# Designing a minibinder against major royal jelly protein

The target is major royal jelly protein, and the binder is a 76-residue minibinder with three helices. The site combines hydrophobic and acidic loop residues with a nonpolar stretch near the target's N-terminus. All structures and effects described here are a structural model's predictions, plausible but untested.

Target sequence: MTTFIKNIFVSLLLVTFLNSCKENTSATIPLENSQPADSLSQPVTQVASFTGQQVTGVTVSDDGRIFVNFPRWRKGVENSVIEIKADQSLKSYPNDSWNAWEIGQPTQQDQFVGVQSVIAFENELYIIDTRSVLFQEVLDAPRIYVFDLETDNLKKTYTLGTSSYFPDSYINDLRVDPIKNLIYLTDSGHAGLIVLDRETGASRRILNEHQSTKAEQSYLTFDNQKWKGTIHSDGIALDAINNRLYYHALTAYSLYSISTDDLLTKSEKAIEQSVVYEGKTAAPDGMILDSNGNLYFADLENNKIQYRKPDGTIHTLVEGDQVSWADTFSIYNNELYYTNSRINEATGDISDMTFTLNKTPLPGN

Starting binder: SEPIEIVEEMIELVLKLLRQTKDGEVRKQLGYYLERLRKIRKKARKNPDNEEVLEELLDEGFDVMIEVAQMLEEHS

Here is the predicted structure of the unmutated complex.
């Protein structure tokens, strides 16, 4: 770096105020579109389908590589992680050996046991291995595998320390903060968030059993039938520029955020004091922010995908038969990719069920 | 390669500025420049053996850093 730039850094470090966030408390759900009925349908393209294999997560890398994952909630999961190639062929990621573990075998350090989520970030693929199968307690410490997307080799493994998880933990999703060099994780099995130092692997559990990370109820309702489940903090989205982390329990109707400042060092009381109630929502699963500050999430109970604008208003993007438990989202090339995990319908033998990966344009296209 | 490493250093400098800056407008602008540098790095990684392209991309990176410096001066 040139001396000119260094000198400018020194002379300009007097910046003292943050005032870029607009506070909005309004939660508005569009009840009716004034256009004809066929204009209520956002165009949706099916990218892939999987019969007998329940997909939950999706991520699309900066180069357009598509990865999906299949948790071991039952026996017979063929692959924990696959890549969908440009020619539509499916390839075990990173290879067959990583995906070869079967329920009942001893766990191995470098083999997927129970993959819940895949997250592409820059030139890396983050894979959450919950180490939980059959909806049971963890078999060993949950971990995050990091693969280099240029080589497809394992670059790093983050293994959670015993103070950061519980036997009933289900590490669900993550976001990478490149500015603070942290990873933020949700635990949907035991209410809480985890903050992980990306350099050292040291981790801290925060908001443990806090109101904002806990489920609000023990069920959701689909077509007047209760689906029984108590699912804590699940969806997570990061505004790294504005130092805000958004999170949401799945069986709940409340969106929260916290400041990302000093999360490894603040007292637990100070962290809890930074919690902001952002407003009422539908019950969602995963979440993602776009570059305009729109936050995308499901209305699980009503088969919708919605987005919340920076002013706090909520709008429907997609609804109807092409949405069935929209689980995870990724954004690539101005399109929202989402999985249909059909969790409320997958209650027994799934061998004849089809699970899908779809995409739809972002608003304003 | 050496040009890719220099672009990586530029990215790290902008990340350091983001960690140190509290002004929301300055942070928004730094985010914009960070994305430009990330695109330069991506192109450089796709052309690891093309010295002419790598030098062109490095010059673009320096131009971005000059713009960063000018933006910081304007907001001082």

At the start, binder L15, L18, R19 and R27 cover a target patch formed by P178, I179 and I241. Binder R38 and R41 form salt bridges with target E122, and binder L72 rests against target F9.

## Step 1: R19K+R27G+R38K

Binder R19 hydrogen-bonds to the backbone of target I179, R27 bonds to target N243 and the backbone of A240 and I241, and R38 pairs with target E122. The variant is predicted to engage the target less strongly than the starting design, which is kept. It has no reliable bound position, perhaps because lysine and glycine cannot reproduce arginine's spread of hydrogen bonds.

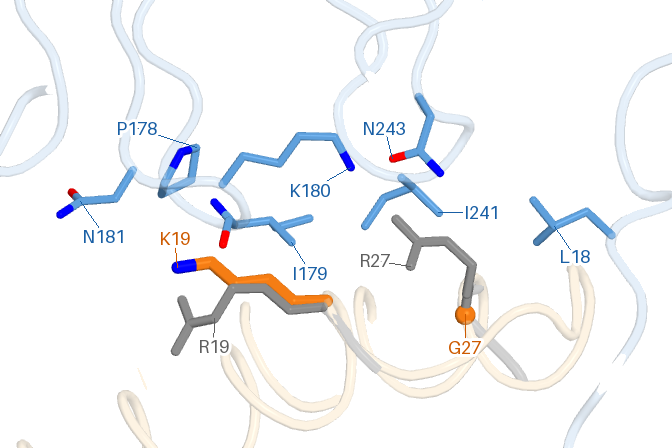
Binder R19K and R27G near target I179, I241 and N243, with old side chains gray, new ones orange and target residues blue. Dashes in these pictures mark polar contacts in a single prediction; the description keeps to bonds found in a majority of the models.

## Step 2: L15E+K22T+R27G

Binder L15 lies against target P178 and I179, K22 has no lasting contact, and R27 holds the target's I241 loop. The computed outcome is a loss of binding, so the mutations are dropped. The new contacts are uncertain, but placing a charge on a nonpolar patch and removing the arginine could both be costly.

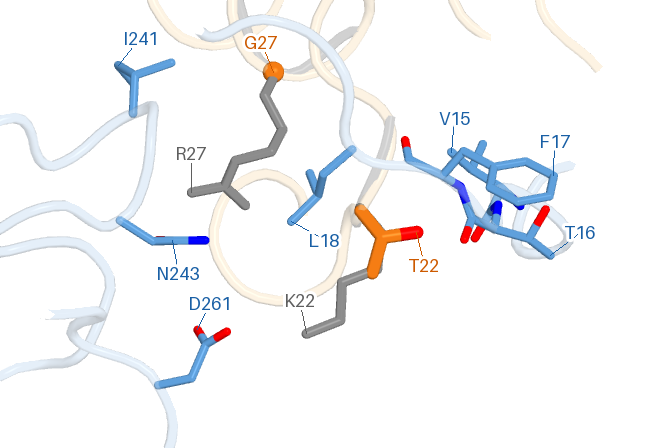
Binder R27G and K22T, with target L18, I241 and N243.

## Step 3: E9I+R19L+R27A

Binder E9 makes no stable contact, while R19 and R27 bond to the target backbone around I179 and I241. The expected effect on affinity is detrimental, and the starting design stays. The variant cannot be placed with confidence. Leucine and alanine side chains cannot donate hydrogen bonds, which may account for the loss.

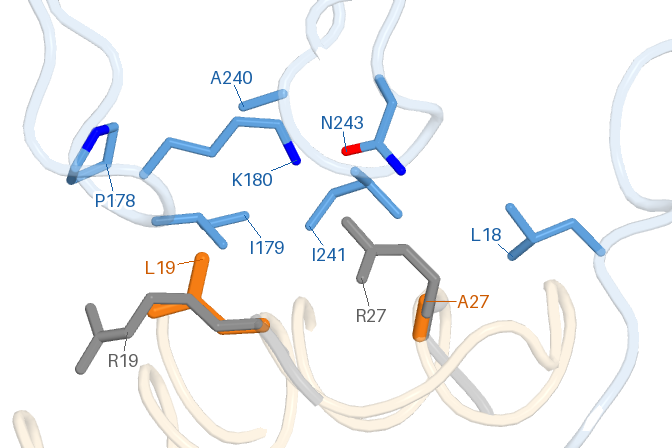
Binder R19L and R27A, with target I179, A240, I241 and N243.

## Step 4: E9Y+Q20Y+G24Y

None of these binder residues touches the target consistently. The variant is modelled as binding less strongly than the starting design and is set aside. No dependable pose emerges, and the contacts do not explain the result.

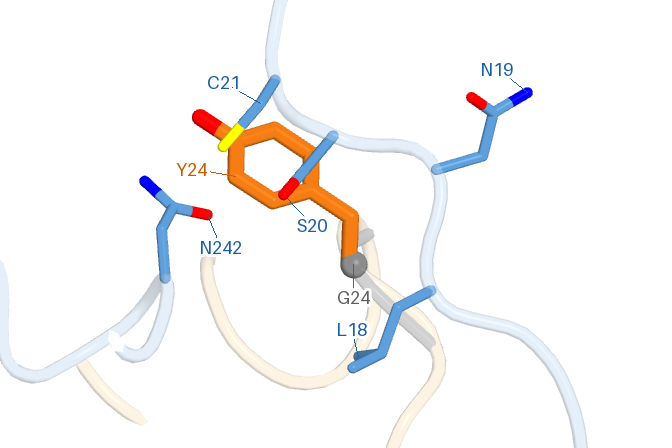
Binder G24Y, with target L18, N19, S20 and N242.

## Step 5: R19K+D23G+K28T

Binder R19 bonds to and leans on target I179, D23 has no regular partner, and K28 grazes target I241. The predicted outcome is a loss of binding, leaving the starting design in place. The variant's position is unresolved. Lysine keeps the charge at position 19, so arginine's shape may matter there, though the other mutations could equally be responsible.

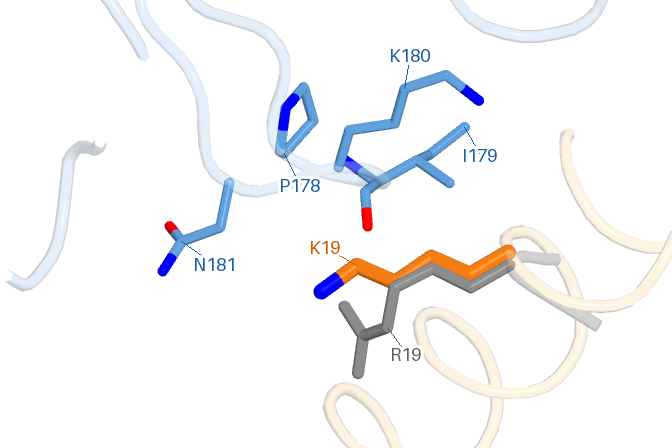
Binder R19K beside target P178, I179, K180 and N181.

## Step 6: L15E+M65L+L72R

Binder L15 covers target P178 and I179, while L72 sits against target F9 and M65 just brushes it. The modelled effect on affinity is unfavorable, and nothing is carried forward. No clear binding arrangement appears, possibly because hydrophobic contacts give way to charged side chains that prefer water.

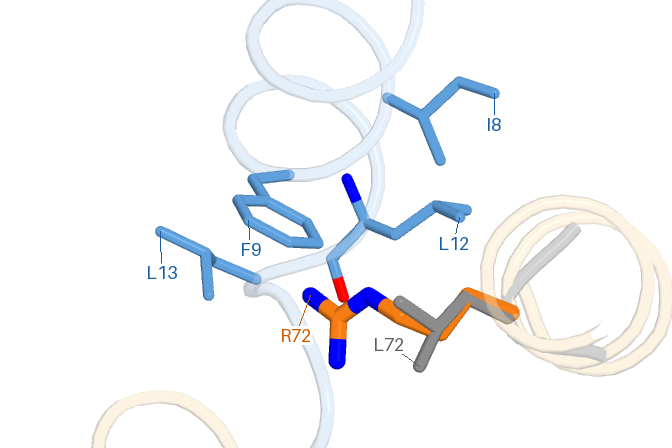
Binder L72R, with target I8, F9, L12 and L13.

## Step 7: L13H+K22R+R27F

Binder L13 and K22 lack steady contacts, whereas R27 both packs against and bonds to the target's I241 loop. The variant is predicted to hold the target less strongly than the starting design, which remains the best design so far. Its pose is uncertain. Glycine, alanine and phenylalanine at position 27 all accompany predicted losses, suggesting that arginine's hydrogen bonds matter, although none is tested alone.

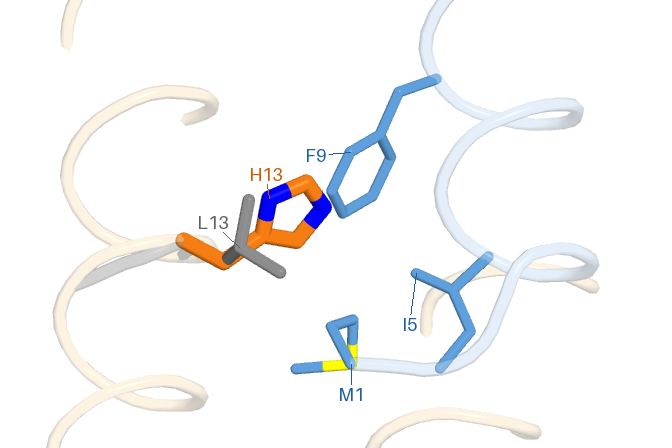
Binder L13H, with target M1, I5 and F9.

## Step 8: E2I+I4R+L13E

These residues lie in the binder's first helix, and none has a persistent target contact. The computed outcome is a large gain in binding, and all three mutations are kept.

Binder R4 now forms a salt bridge with target E150. The pose shifts, and binder R45 gains another with target D63, while binder I2 and E13 stay off the interface. The new charge pairs plausibly explain the gain, but no mutation can be credited individually.

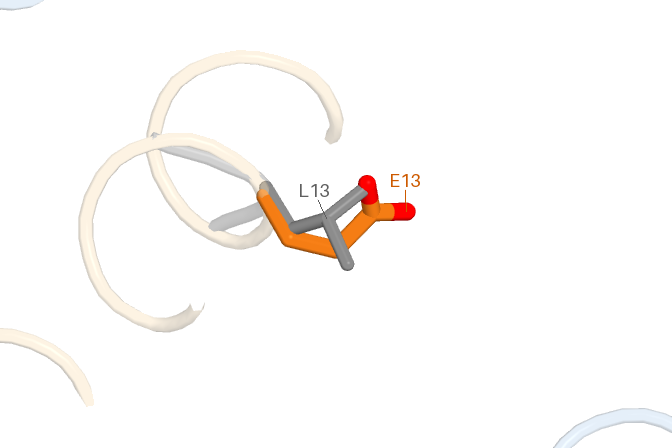
Binder L13E, with no target residue near enough to draw.

## Step 9: P3E+L15Y+K42V

Binder P3 has no stable contact, L15 rests on target P178 and I179, and K42 bonds to the backbone of target D62. The expected effect on affinity is beneficial, making this the best design so far.

Binder Y15 keeps leucine's packing and adds a hydrogen bond to target E122, V42 settles against target D62 and D63, and E3 remains free. In the shifted pose, binder R41 packs against target E122 and K46 against target D63, while R45 trades contact with target E150 for a salt bridge with D62. Tyrosine may contribute by offering a ring to the nonpolar patch and a hydroxyl to the neighboring acid.

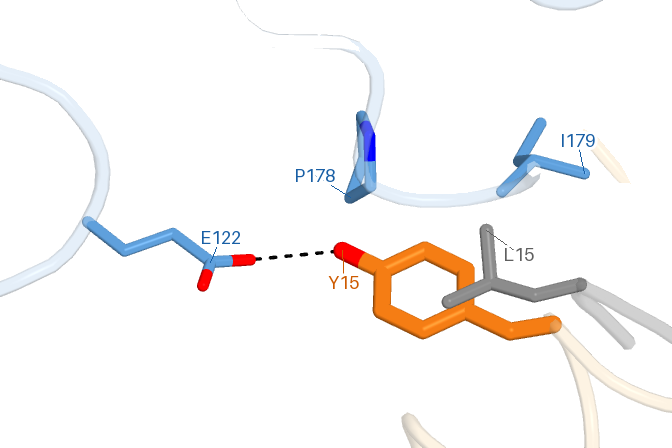
Binder L15Y, with target E122, P178 and I179.

## Step 10: I6L+G24P+Y32Q

Binder I6, in helix 1, and G24 and Y32, in helix 2, have no lasting target contacts. The variant is predicted to engage the target more strongly than the step 9 design and replaces it. The pose moves, but the new residues also lack steady partners, so contacts do not explain the gain. Proline might stiffen the start of helix 2.

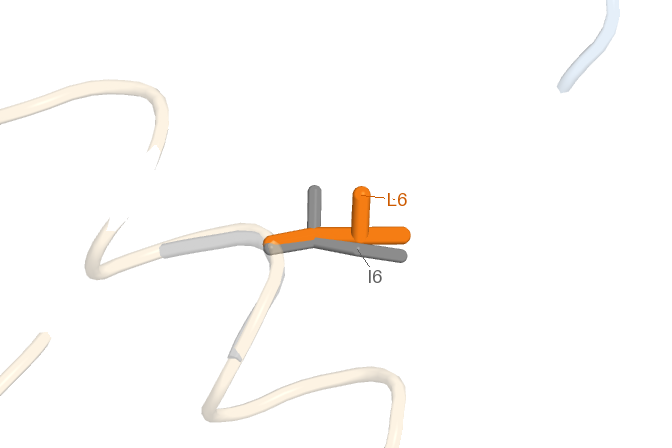
Binder I6L, with no target residue within drawing range.

## Step 11: L18S+R38H+L72F

Binder L18 nestles against target I179 and I241, R38 pairs with target E122, and L72 now lies on target F4. The predicted outcome is a large loss of binding, so the step 10 design stays. The variant has no trustworthy pose. Serine probably leaves the isoleucines uncovered, and the shorter, mostly neutral histidine is unlikely to preserve the salt bridge.

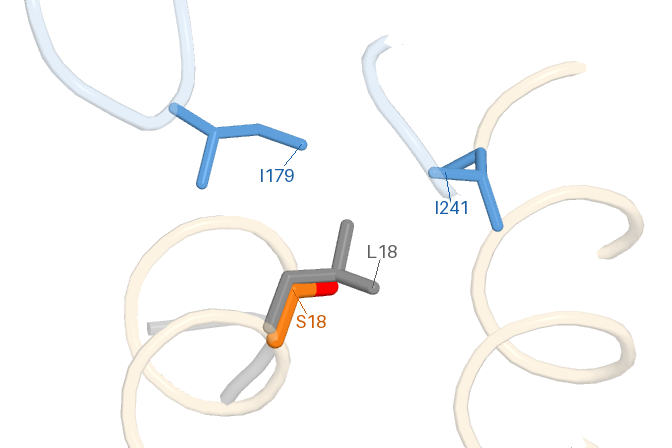
Binder L18S beside target I179 and I241.

## Step 12: R45I+D59Q+E73Y

Binder R45 pairs with target D63 and both bonds to and packs against N123. Binder D59 skims target L18, N19 and S20, and E73 grazes target I5. The computed effect on affinity is detrimental, and the mutations are discarded.

The pose shifts, leaving binder I45 merely resting on target D63, which V42 no longer reaches. Binder Q59 and Y73 make no regular contact. Losing arginine's polar interactions is the likeliest cause.

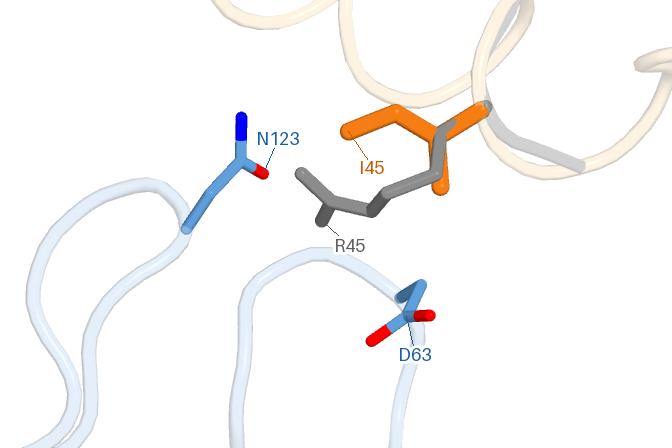
Binder R45I, with target D63 and N123.

## Step 13: T21I+Q32D+V42R

Binder T21 and Q32 have no consistent partners, while V42 sits against target D62 and D63. The variant is expected to bind less strongly than the best design so far and is not kept.

In a shifted pose, binder R42 touches only target D62 and forms no salt bridge, and I21 and D32 stay unengaged. Since valine also features in the gain over lysine, compact packing may matter more than charge here.

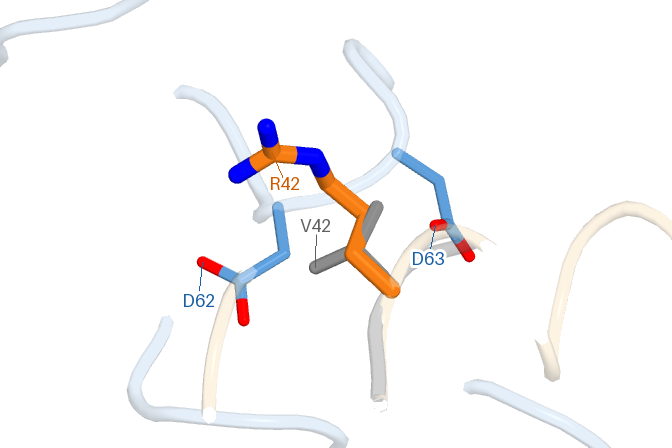
Binder V42R, with target D62 and D63.

## The final design

The best design overall comes from step 10 and carries E2I+P3E+I4R+I6L+L13E+L15Y+G24P+Y32Q+K42V. It is predicted to bind far better than the start, with a confidently modelled interface.

Final binder: SIERELVEEMIEEVYKLLRQTKDPEVRKQLGQYLERLRKIRVKARKNPDNEEVLEELLDEGFDVMIEVAQMLEEHS

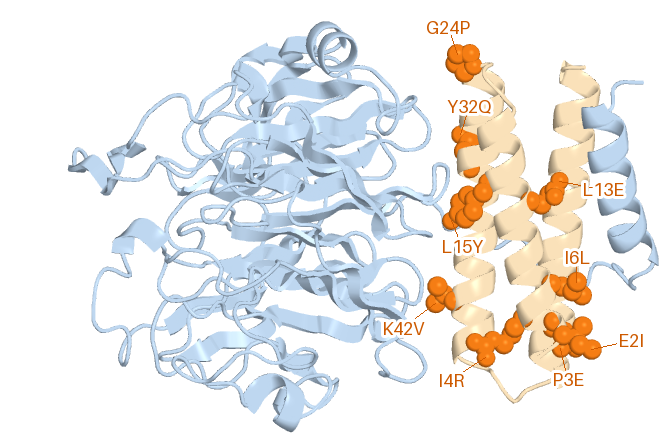
The final complex, with the target pale blue, the binder pale orange and side chains that differ from the start as orange spheres.

## What this target wants

The predictions favor hydrophobic cover for the target's P178, I179 and I241 patch, supplied by binder L18 and Y15, whose hydroxyl also reaches target E122. Binder arginines 19 and 27 add backbone hydrogen bonds there. Arginine is also favored opposite the target's acids: binder R4 for E150, R38 and R41 for E122, and R45 for D63. Binder V42 and K46 pack beside that last pair. Nonpolar residues meet the target's N-terminal stretch, with binder L17 and L72 on target F4, F62 on target V15, and L58 on target L18.

The predictions argue against replacing the interface arginines, putting charge at binder positions 15, 42 or 72, or making position 18 small and polar. Because mutations always come in groups, each single-position preference remains an inference.